Engineer: The target is a cupin domain-containing protein from Actinomycetota.

Target sequence: MPDVTIKRIEEMDSLGGRFVRCRAELGVTSFGLQVYDLPPNDESIPEHAHQDMPMERANDGQEEVYIPLSGSATLIADGTEYQLDPGAMVRVGPSQTRKLITRHQPAKVLVIGGIPGKPYTAPPFTEIGAPPPAAFAP

Starting binder: GDDEEEAEFYEFMRDMKEQFAKAYRRAKRNGANVDGVLEFAEAMMSAYVKYAGKDPRIADEFMQKLKDEVRN

Computed backbone of the complex, before any changes:
């Protein structure tokens, strides 16, 4: 059997229909990999950074790249708005506070994260609620 | 140990309540979907509480405190 896992985003587990747990669904252990699947007019994702968070210390120093897959989103950093349409790629440094929103369109935005030179440790809320990967379900 | 893990859990809960309250107030100011903020908060905190092996009522209490804070 090949060591290959394929799943469609719309079939993956998500938190509130908005935070798609791609990393866990595919069984990736080496880097962060999630999709924000946001309805229009959505500001539900908290403004945040990846530095000095007590329960997220495993990923303190994580840089991220935001890659819009569909629709249109806006990333706001220190009052500056960056439009996220397919074809754009946005790197966000670990200490940069960011807020991701949608306005008139929904959006799917892929986010890849990692800490240079360090192994990845998954934040607790990125795991599917039960320990085994979905690929082992009967 | 266990005391350190428990302290970190409640510190995270406190920080997340602050962040979701901020998100709610921002959404309200911008005419965005405030119910969406509460929906995502409930989903995220329910998953976090469950993953930490804690009583699910902790997430219910979190949501009640958050709603009380943002609706005053």
């Amino acid at each position: 059997m090949p060591d290959v896992t394929i799943k469609r985003i719309e079939e993956m587990d998500s938190l509130g229909g908005r935070f798609v747990r791609c990393r866990a669904e595919l069984g990736v252990t080496s880097f962060g990999l999630q999709v924000y699947d946001l309805p229009p007019n959505d500001e539900s994702i908290p403004e945040h950074a990846h530095q000095d968070m007590p329960m997220e210390r495993a990923n303190d120093g994580q840089e991220e790249v935001y890659i819009p897959l569909s629709g249109s989103a806006t990333l706001i950093a220190d009052g500056t708005e960056y439009q996220l349409d397919p074809g754009a790629m946005v790197r966000v440094g670990p200490s940069q506070t960011r807020k991701l929103i949608t306005r008139h369109q929904p959006a799917k935005v892929l986010v890849i994260g990692g800490i240079p030179g360090k192994p990845y440790t998954a934040p607790p809320f990125t795991e599917i609620g039960a320990p085994p990967p979905a690929a082992f379900a009967p | 140990g266990d005391d350190e893990e428990e302290a970190e859990f409640y510190e995270f809960m406190r920080d997340m309540k602050e962040q979701f309250a901020k998100a709610y107030r921002r959404a309200k100011r911008n005419g965005a979907n405030v119910d969406g903020v509460l929906e995502f908060a409930e989903a995220m905190m329910s998953a976090y509480v469950k993953y930490a092996g804690k009583d699910p009522r902790i997430a219910d209490e979190f949501m009640q405190k958050l709603k009380d804070e943002v609706r005053n």

All structures and effects on binding here are computed predictions, not measurements.

The first step is A32G. The binder's loop residue Ala32 rests against the target's Asn41 and Glu43. What does this do to engagement?

Analyst: Predicted engagement is much weaker. Gly32 makes no stable contact, and the binder's Asn30 stops packing on target Glu43. Removing the methyl probably both empties a snug spot and loosens the loop. The starting design remains the baseline.

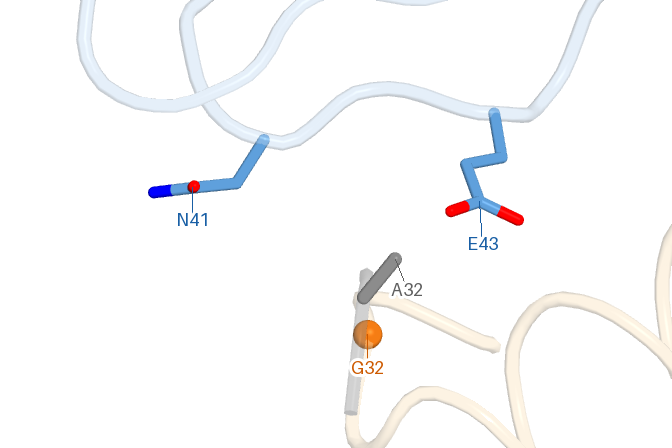
A32G beside target Asn41 and Glu43, with the old side chain gray, the new one orange and target residues blue. Each close-up shows one of several predicted models, with close polar atoms joined by dashes; only those that persist from model to model count as bonds in the text.

Engineer: Take R26K with E39D. In the binder's first helix, Arg26 pairs with target Glu43 and leans on Lys99; in the second, Glu39 pairs with target Arg18. Is this a better binder than the baseline?

Analyst: No, it is predicted to be poorer. Lys26 switches to target Glu47, and Asp39 loses its partner. Both substitutions preserve charge but shorten reach, which may matter, though their effects can't be separated.

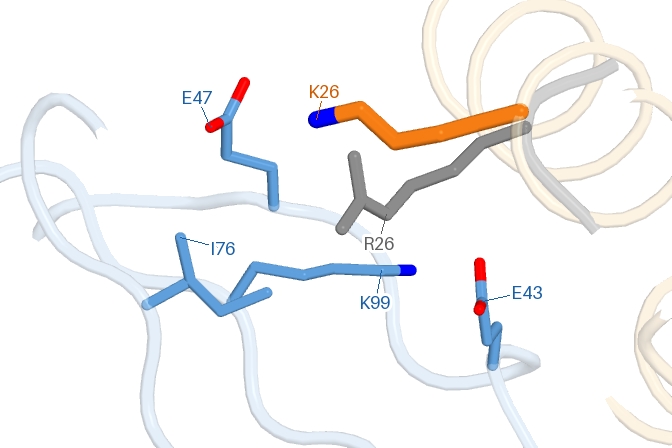
R26K with target Glu43, Glu47, Ile76 and Lys99.

Engineer: Do V37F and A47S reduce affinity? In the binder's second helix, Val37 sits on target Ser44, and Ala47 grazes target Leu15 and Arg21.

Analyst: Yes, predicted affinity falls sharply. Phe37 still meets target Ser44 and Ser47 brushes Phe125, but the binder shifts. Its Asp35 gains a backbone hydrogen bond to target Arg18, while its Asn30 and Ala32 lose target Glu43. The bulky ring may displace the binder, though the serine could contribute.

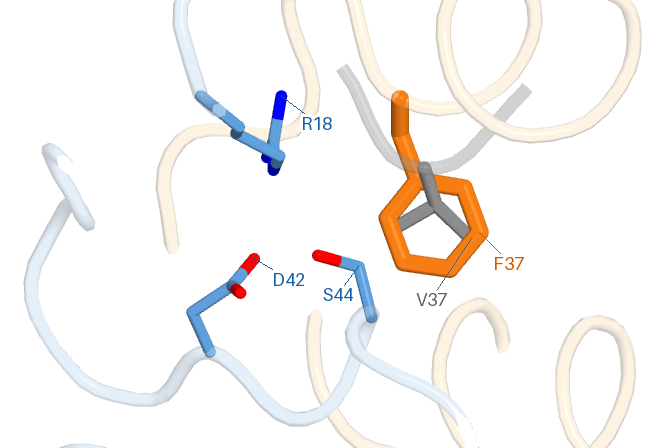
V37F near target Arg18, Asp42 and Ser44, with the old binder laid onto the new pose.

Engineer: In the same helix, Ala43 packs against target Leu15. How does A43M affect engagement?

Analyst: It probably weakens in the prediction, though with some doubt. Met43 lies on target Gly16 instead, suggesting that the longer chain overshoots the leucine.

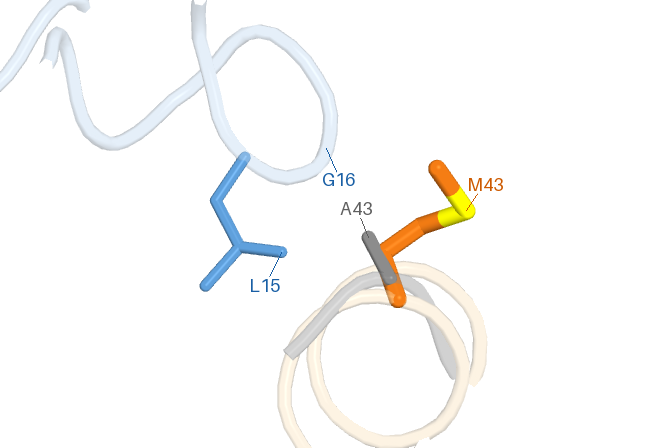
A43M with target Leu15 and Gly16.

Engineer: Do F9Y and A27Y together make a better binder? In the first helix, Phe9 has no stable target contact, and Ala27 just reaches target Glu43.

Analyst: No, the prediction is far poorer, with no reliable binding pose. A tyrosine at 27 might crowd the target loop around Glu43, but neither substitution is isolated.

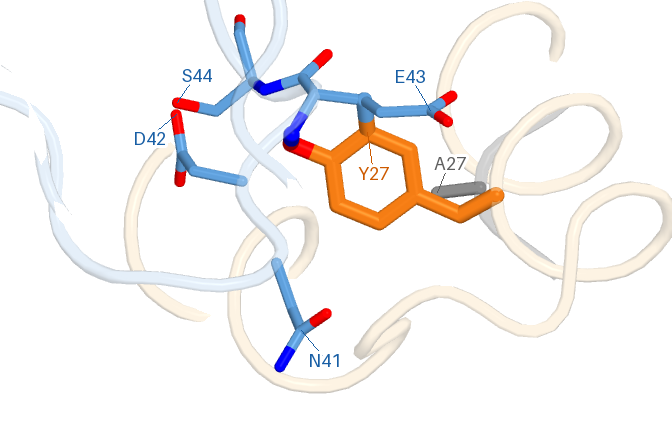
A27Y beside target Asn41, Asp42, Glu43 and Ser44.

Engineer: Binder Lys22 forms a salt bridge with target Glu47, and binder Phe40 nestles among target Leu15, Arg18, Phe19, Ser44 and Ile45. Do K22E and F40W lower affinity?

Analyst: Yes, modelled affinity decreases. Glu22 loses the bridge, and Trp40 trades target Phe19 for Gly16. Binder Gly31 gains a backbone hydrogen bond to target Asn41, but binder Phe12 and Val37 lose target Met55 and Ser44, respectively. Either the charge reversal or the larger ring could be responsible.

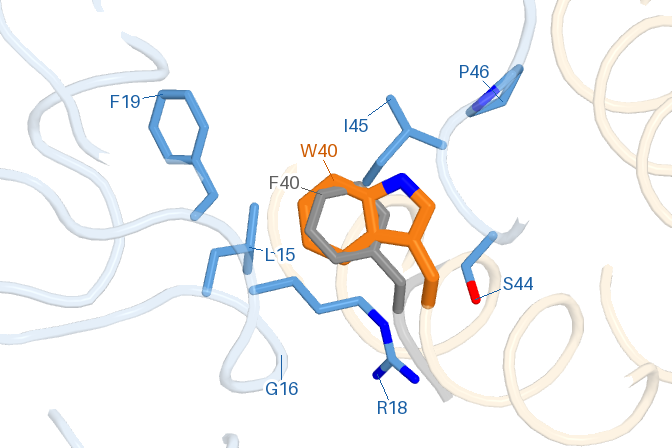
F40W among target Leu15, Gly16, Arg18, Phe19, Ser44 and Ile45.

Engineer: What do G36D and E39N do to engagement? Binder Gly36 lightly touches target Arg18 and Ser44, and Glu39 pairs with that arginine.

Analyst: Engagement is expected to weaken. Asp36 takes over the bridge to Arg18 as Asn39 lets go, but it sits near the target's negative Asp42. Binder Ala32 and Asn33 also lose target Asn41. The relocated bridge apparently doesn't cover those costs.

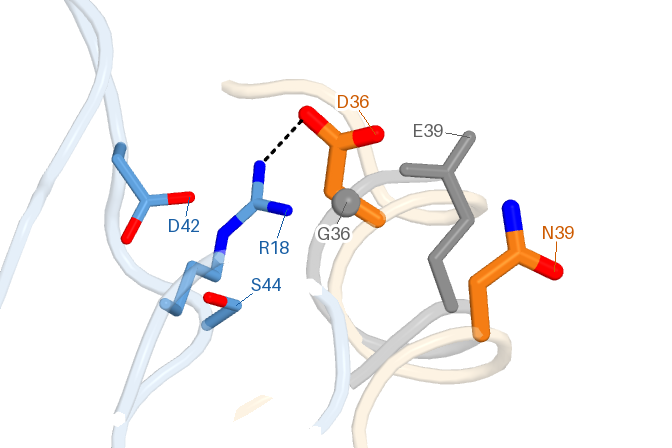
G36D and E39N with target Arg18, Asp42 and Ser44.

Engineer: Now K22Y with F40D, replacing the lysine paired with target Glu47 and the ring held by target Leu15, Phe19 and their neighbors. Is that a better binder?

Analyst: No, it is predicted to be much poorer, and no dependable pose emerges. Putting a charge in a largely nonpolar pocket is a plausible cause, though the lysine's charge goes too.

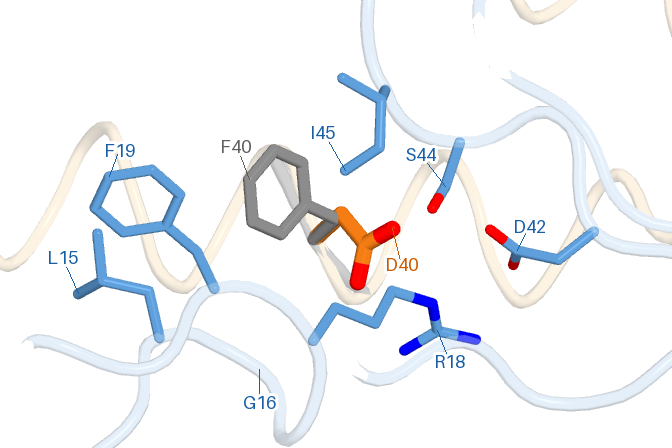
F40D laid onto the baseline pose, near target Leu15, Arg18, Phe19 and Ile45.

Engineer: Does E11R with F40V reduce affinity? Binder Glu11, in the first helix, has no steady partner, while Phe40 occupies that pocket.

Analyst: Yes, computed affinity drops. Arg11 finds no partner either, and Val40 keeps only target Arg18 and Ser44. Losing Leu15, Phe19 and Ile45 looks like the cause, although this pair alone can't establish it.

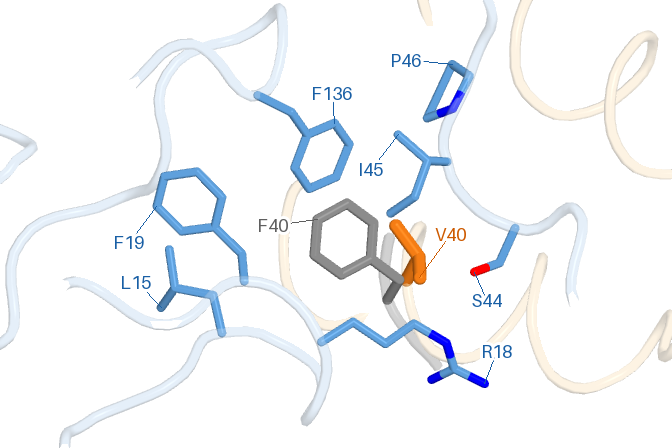
F40V with target Leu15, Arg18, Phe19, Ser44 and Ile45.

Engineer: How does engagement respond to E8M and G36A? Early in the binder's first helix, Glu8 lies against target Met55; Gly36 skims target Arg18 and Ser44.

Analyst: It is predicted to be far weaker. Met8 packs on target Arg57, and Ala36 grazes target Arg18, Asp42 and Ser44. Space at 36 may be tight, but these contacts don't explain so large a loss.

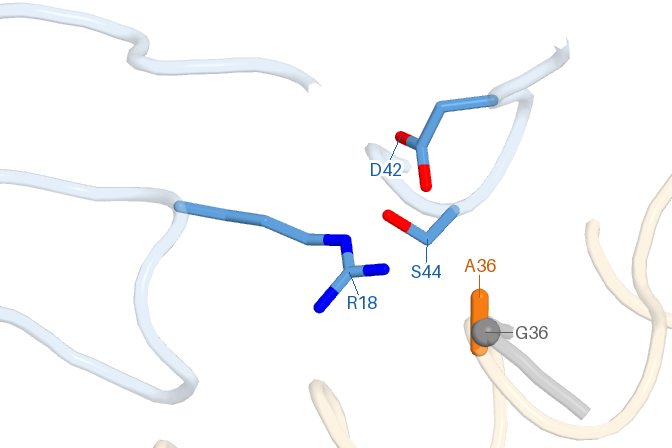
G36A with target Arg18, Asp42 and Ser44.

Engineer: Phe12, in the binder's first helix, packs on target Met55. Is the F12D version a better binder?

Analyst: Yes, it is predicted to be better, and it becomes the baseline. Asp12 lies against target Ala134, near the end of the chain. The ring on Met55 seems dispensable, but the new contact doesn't readily explain the gain.

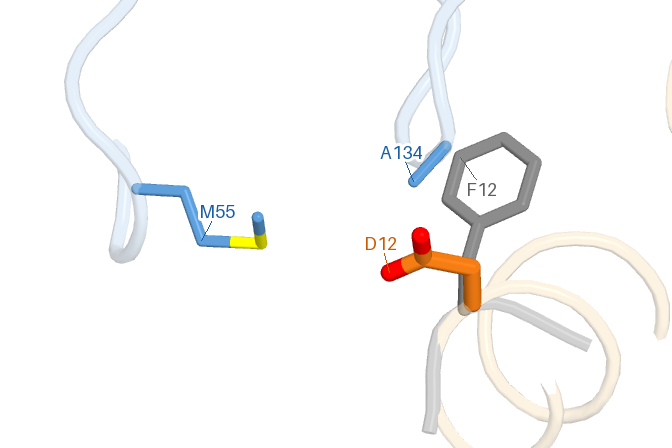
F12D with target Met55 and Ala134, the old binder laid onto the new pose.

Engineer: In this baseline, binder Met16 brushes target Pro132, Pro133 and Ala134. Does M16V reduce affinity?

Analyst: Yes, predicted affinity falls steeply, leaving no trustworthy pose. Such light contacts hardly account for that. Valine is shorter and, being branched near the backbone, less suited to a helix, so the binder's own structure may suffer.

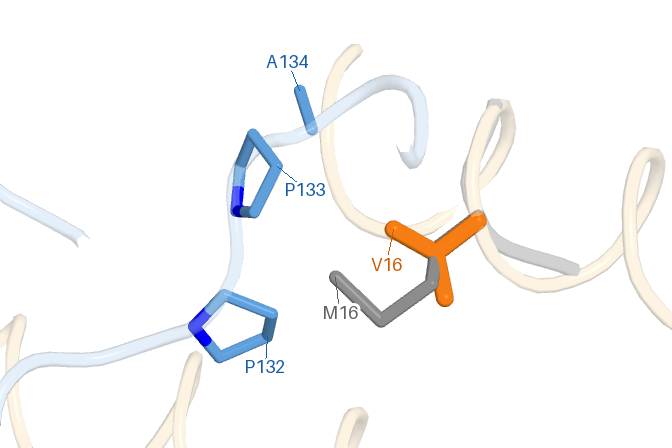
M16V laid onto the baseline pose, near target Pro132, Pro133 and Ala134.

Engineer: What does F40V alone do to engagement? Binder Phe40 now touches target Leu15, Gly16, Arg18, Ser44, Ile45 and Phe136.

Analyst: Modelled engagement weakens. Val40 again retains only target Arg18 and Ser44. This time the substitution is isolated, and valine appears too small to fill the pocket.

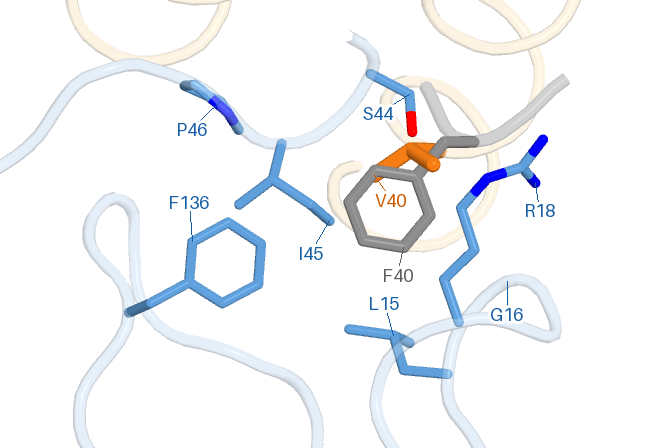
F40V with target Leu15, Gly16, Arg18, Ser44, Ile45 and Phe136.

Engineer: Farther along the binder's second helix, Tyr51 rests on target Pro131. Does Y51M give a better binder?

Analyst: No, a far poorer one is predicted, without a well-defined pose. The flexible chain may be unable to reproduce the ring's fit against proline.

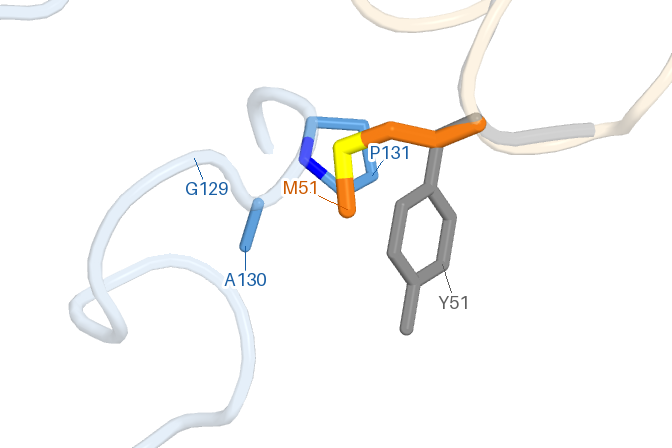
Y51M laid onto the baseline pose, near target Gly129, Ala130 and Pro131.

Engineer: Binder Met44, in the same helix, contacts target Leu15 and Pro132. Does M44F lower affinity?

Analyst: Yes, affinity is expected to decrease. Phe44 keeps target Pro132 and adds Phe136 but loses Leu15, while binder Met16 settles onto target Ala134. A rigid ring may follow this surface less well than methionine.

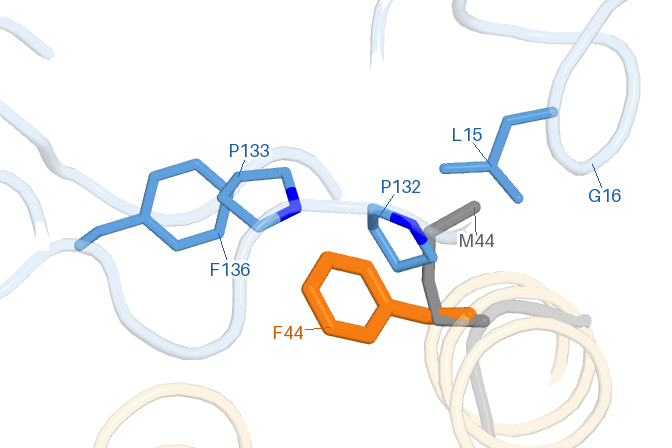
M44F with target Leu15, Pro132 and Phe136.

Engineer: What about engagement with A27G? Binder Ala27 makes only glancing contact with target Glu43.

Analyst: The prediction is weaker engagement, even though Gly27 forms a backbone hydrogen bond to Glu43. Glycine's flexibility may destabilize the helix by more than that bond repays.

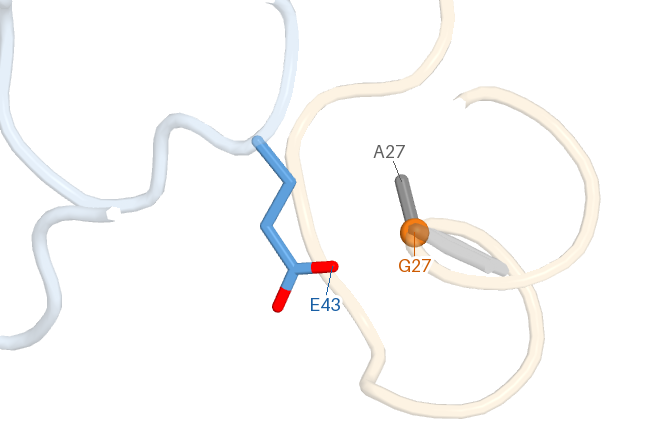
A27G beside target Glu43.

Engineer: Take K50R with Y51A. Binder Lys50 has no stable target contact, and Tyr51 sits on target Pro131. Is this a better binder?

Analyst: Yes, it is predicted to be better and becomes the baseline. Ala51 packs against target Pro124, Phe125 and Ile128, and Arg50 grazes Ile128 and Gly129. Binder Asp15 gains target Pro54, and binder Ala47 settles on target Leu15. Unlike methionine, alanine may be small enough to let the helix sit closer, though the arginine could share the credit.

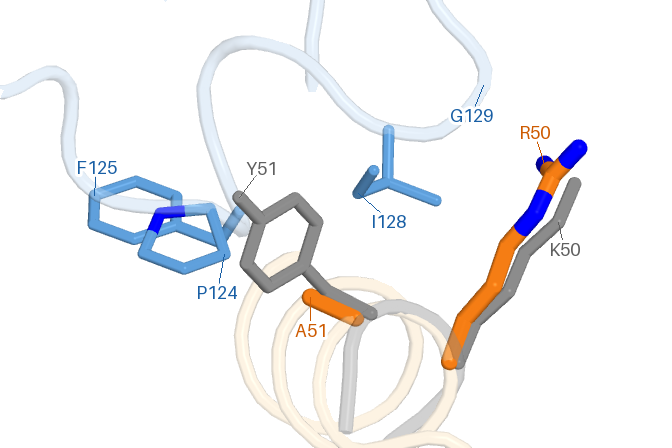
Y51A and K50R with target Pro124, Phe125, Ile128 and Gly129, the old binder laid onto the new pose.

Engineer: Which design is best overall?

Analyst: The one carrying F12D, K50R and Y51A. It is predicted to bind far better than the start, with a confidently modelled interface.

Final binder: GDDEEEAEFYEDMRDMKEQFAKAYRRAKRNGANVDGVLEFAEAMMSAYVRAAGKDPRIADEFMQKLKDEVRN

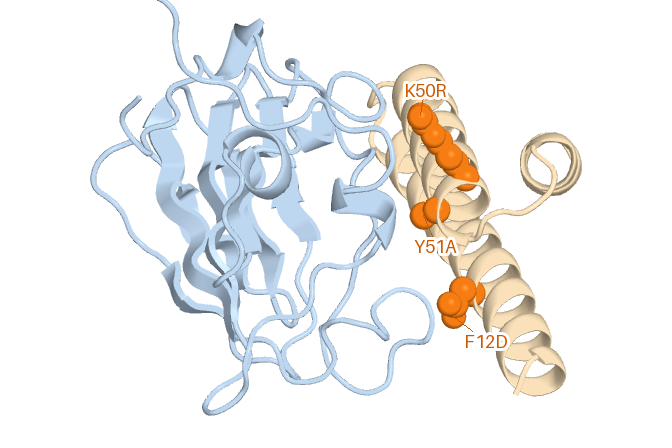
The final complex, with the target pale blue, the binder pale orange and side chains that differ from the start as orange spheres.

Engineer: What does this target want from a binder?

Analyst: The predictions favor a nonpolar face on the second helix. Binder Phe40 fills the pocket of target Leu15, Arg18, Phe19, Ser44 and Ile45. Binder Ala43 and Ala47 lie on target Leu15, Met44 on target Phe125, and Ala51, introduced with Arg50, on target Pro124, Phe125 and Ile128.

Along the target loop from Asn41 to Ser44, they favor a close fit: alanines at binder positions 27 and 32, hydrogen bonds from binder Asn30, Gly31 and Asn33, and probably compact residues at 36 and 37.

Complementary charges surround these contacts. Binder Arg26 pairs with target Glu43, and binder Glu39 with target Arg18. In the final model, binder Glu8 and Asp12 both pair with target Arg57, while binder Met16 and Phe20 cover target Met55 and Pro46.

Among single substitutions, the predictions disfavor glycine at binder positions 27 and 32, valine at 16 and 40, phenylalanine at 44, methionine at 51 and probably methionine at 43. Less directly, the paired substitutions argue against shortening the salt-bridging side chains, removing the positive charge at 22, adding bulk at 27, 36 or 37, and putting tryptophan or a charge at 40.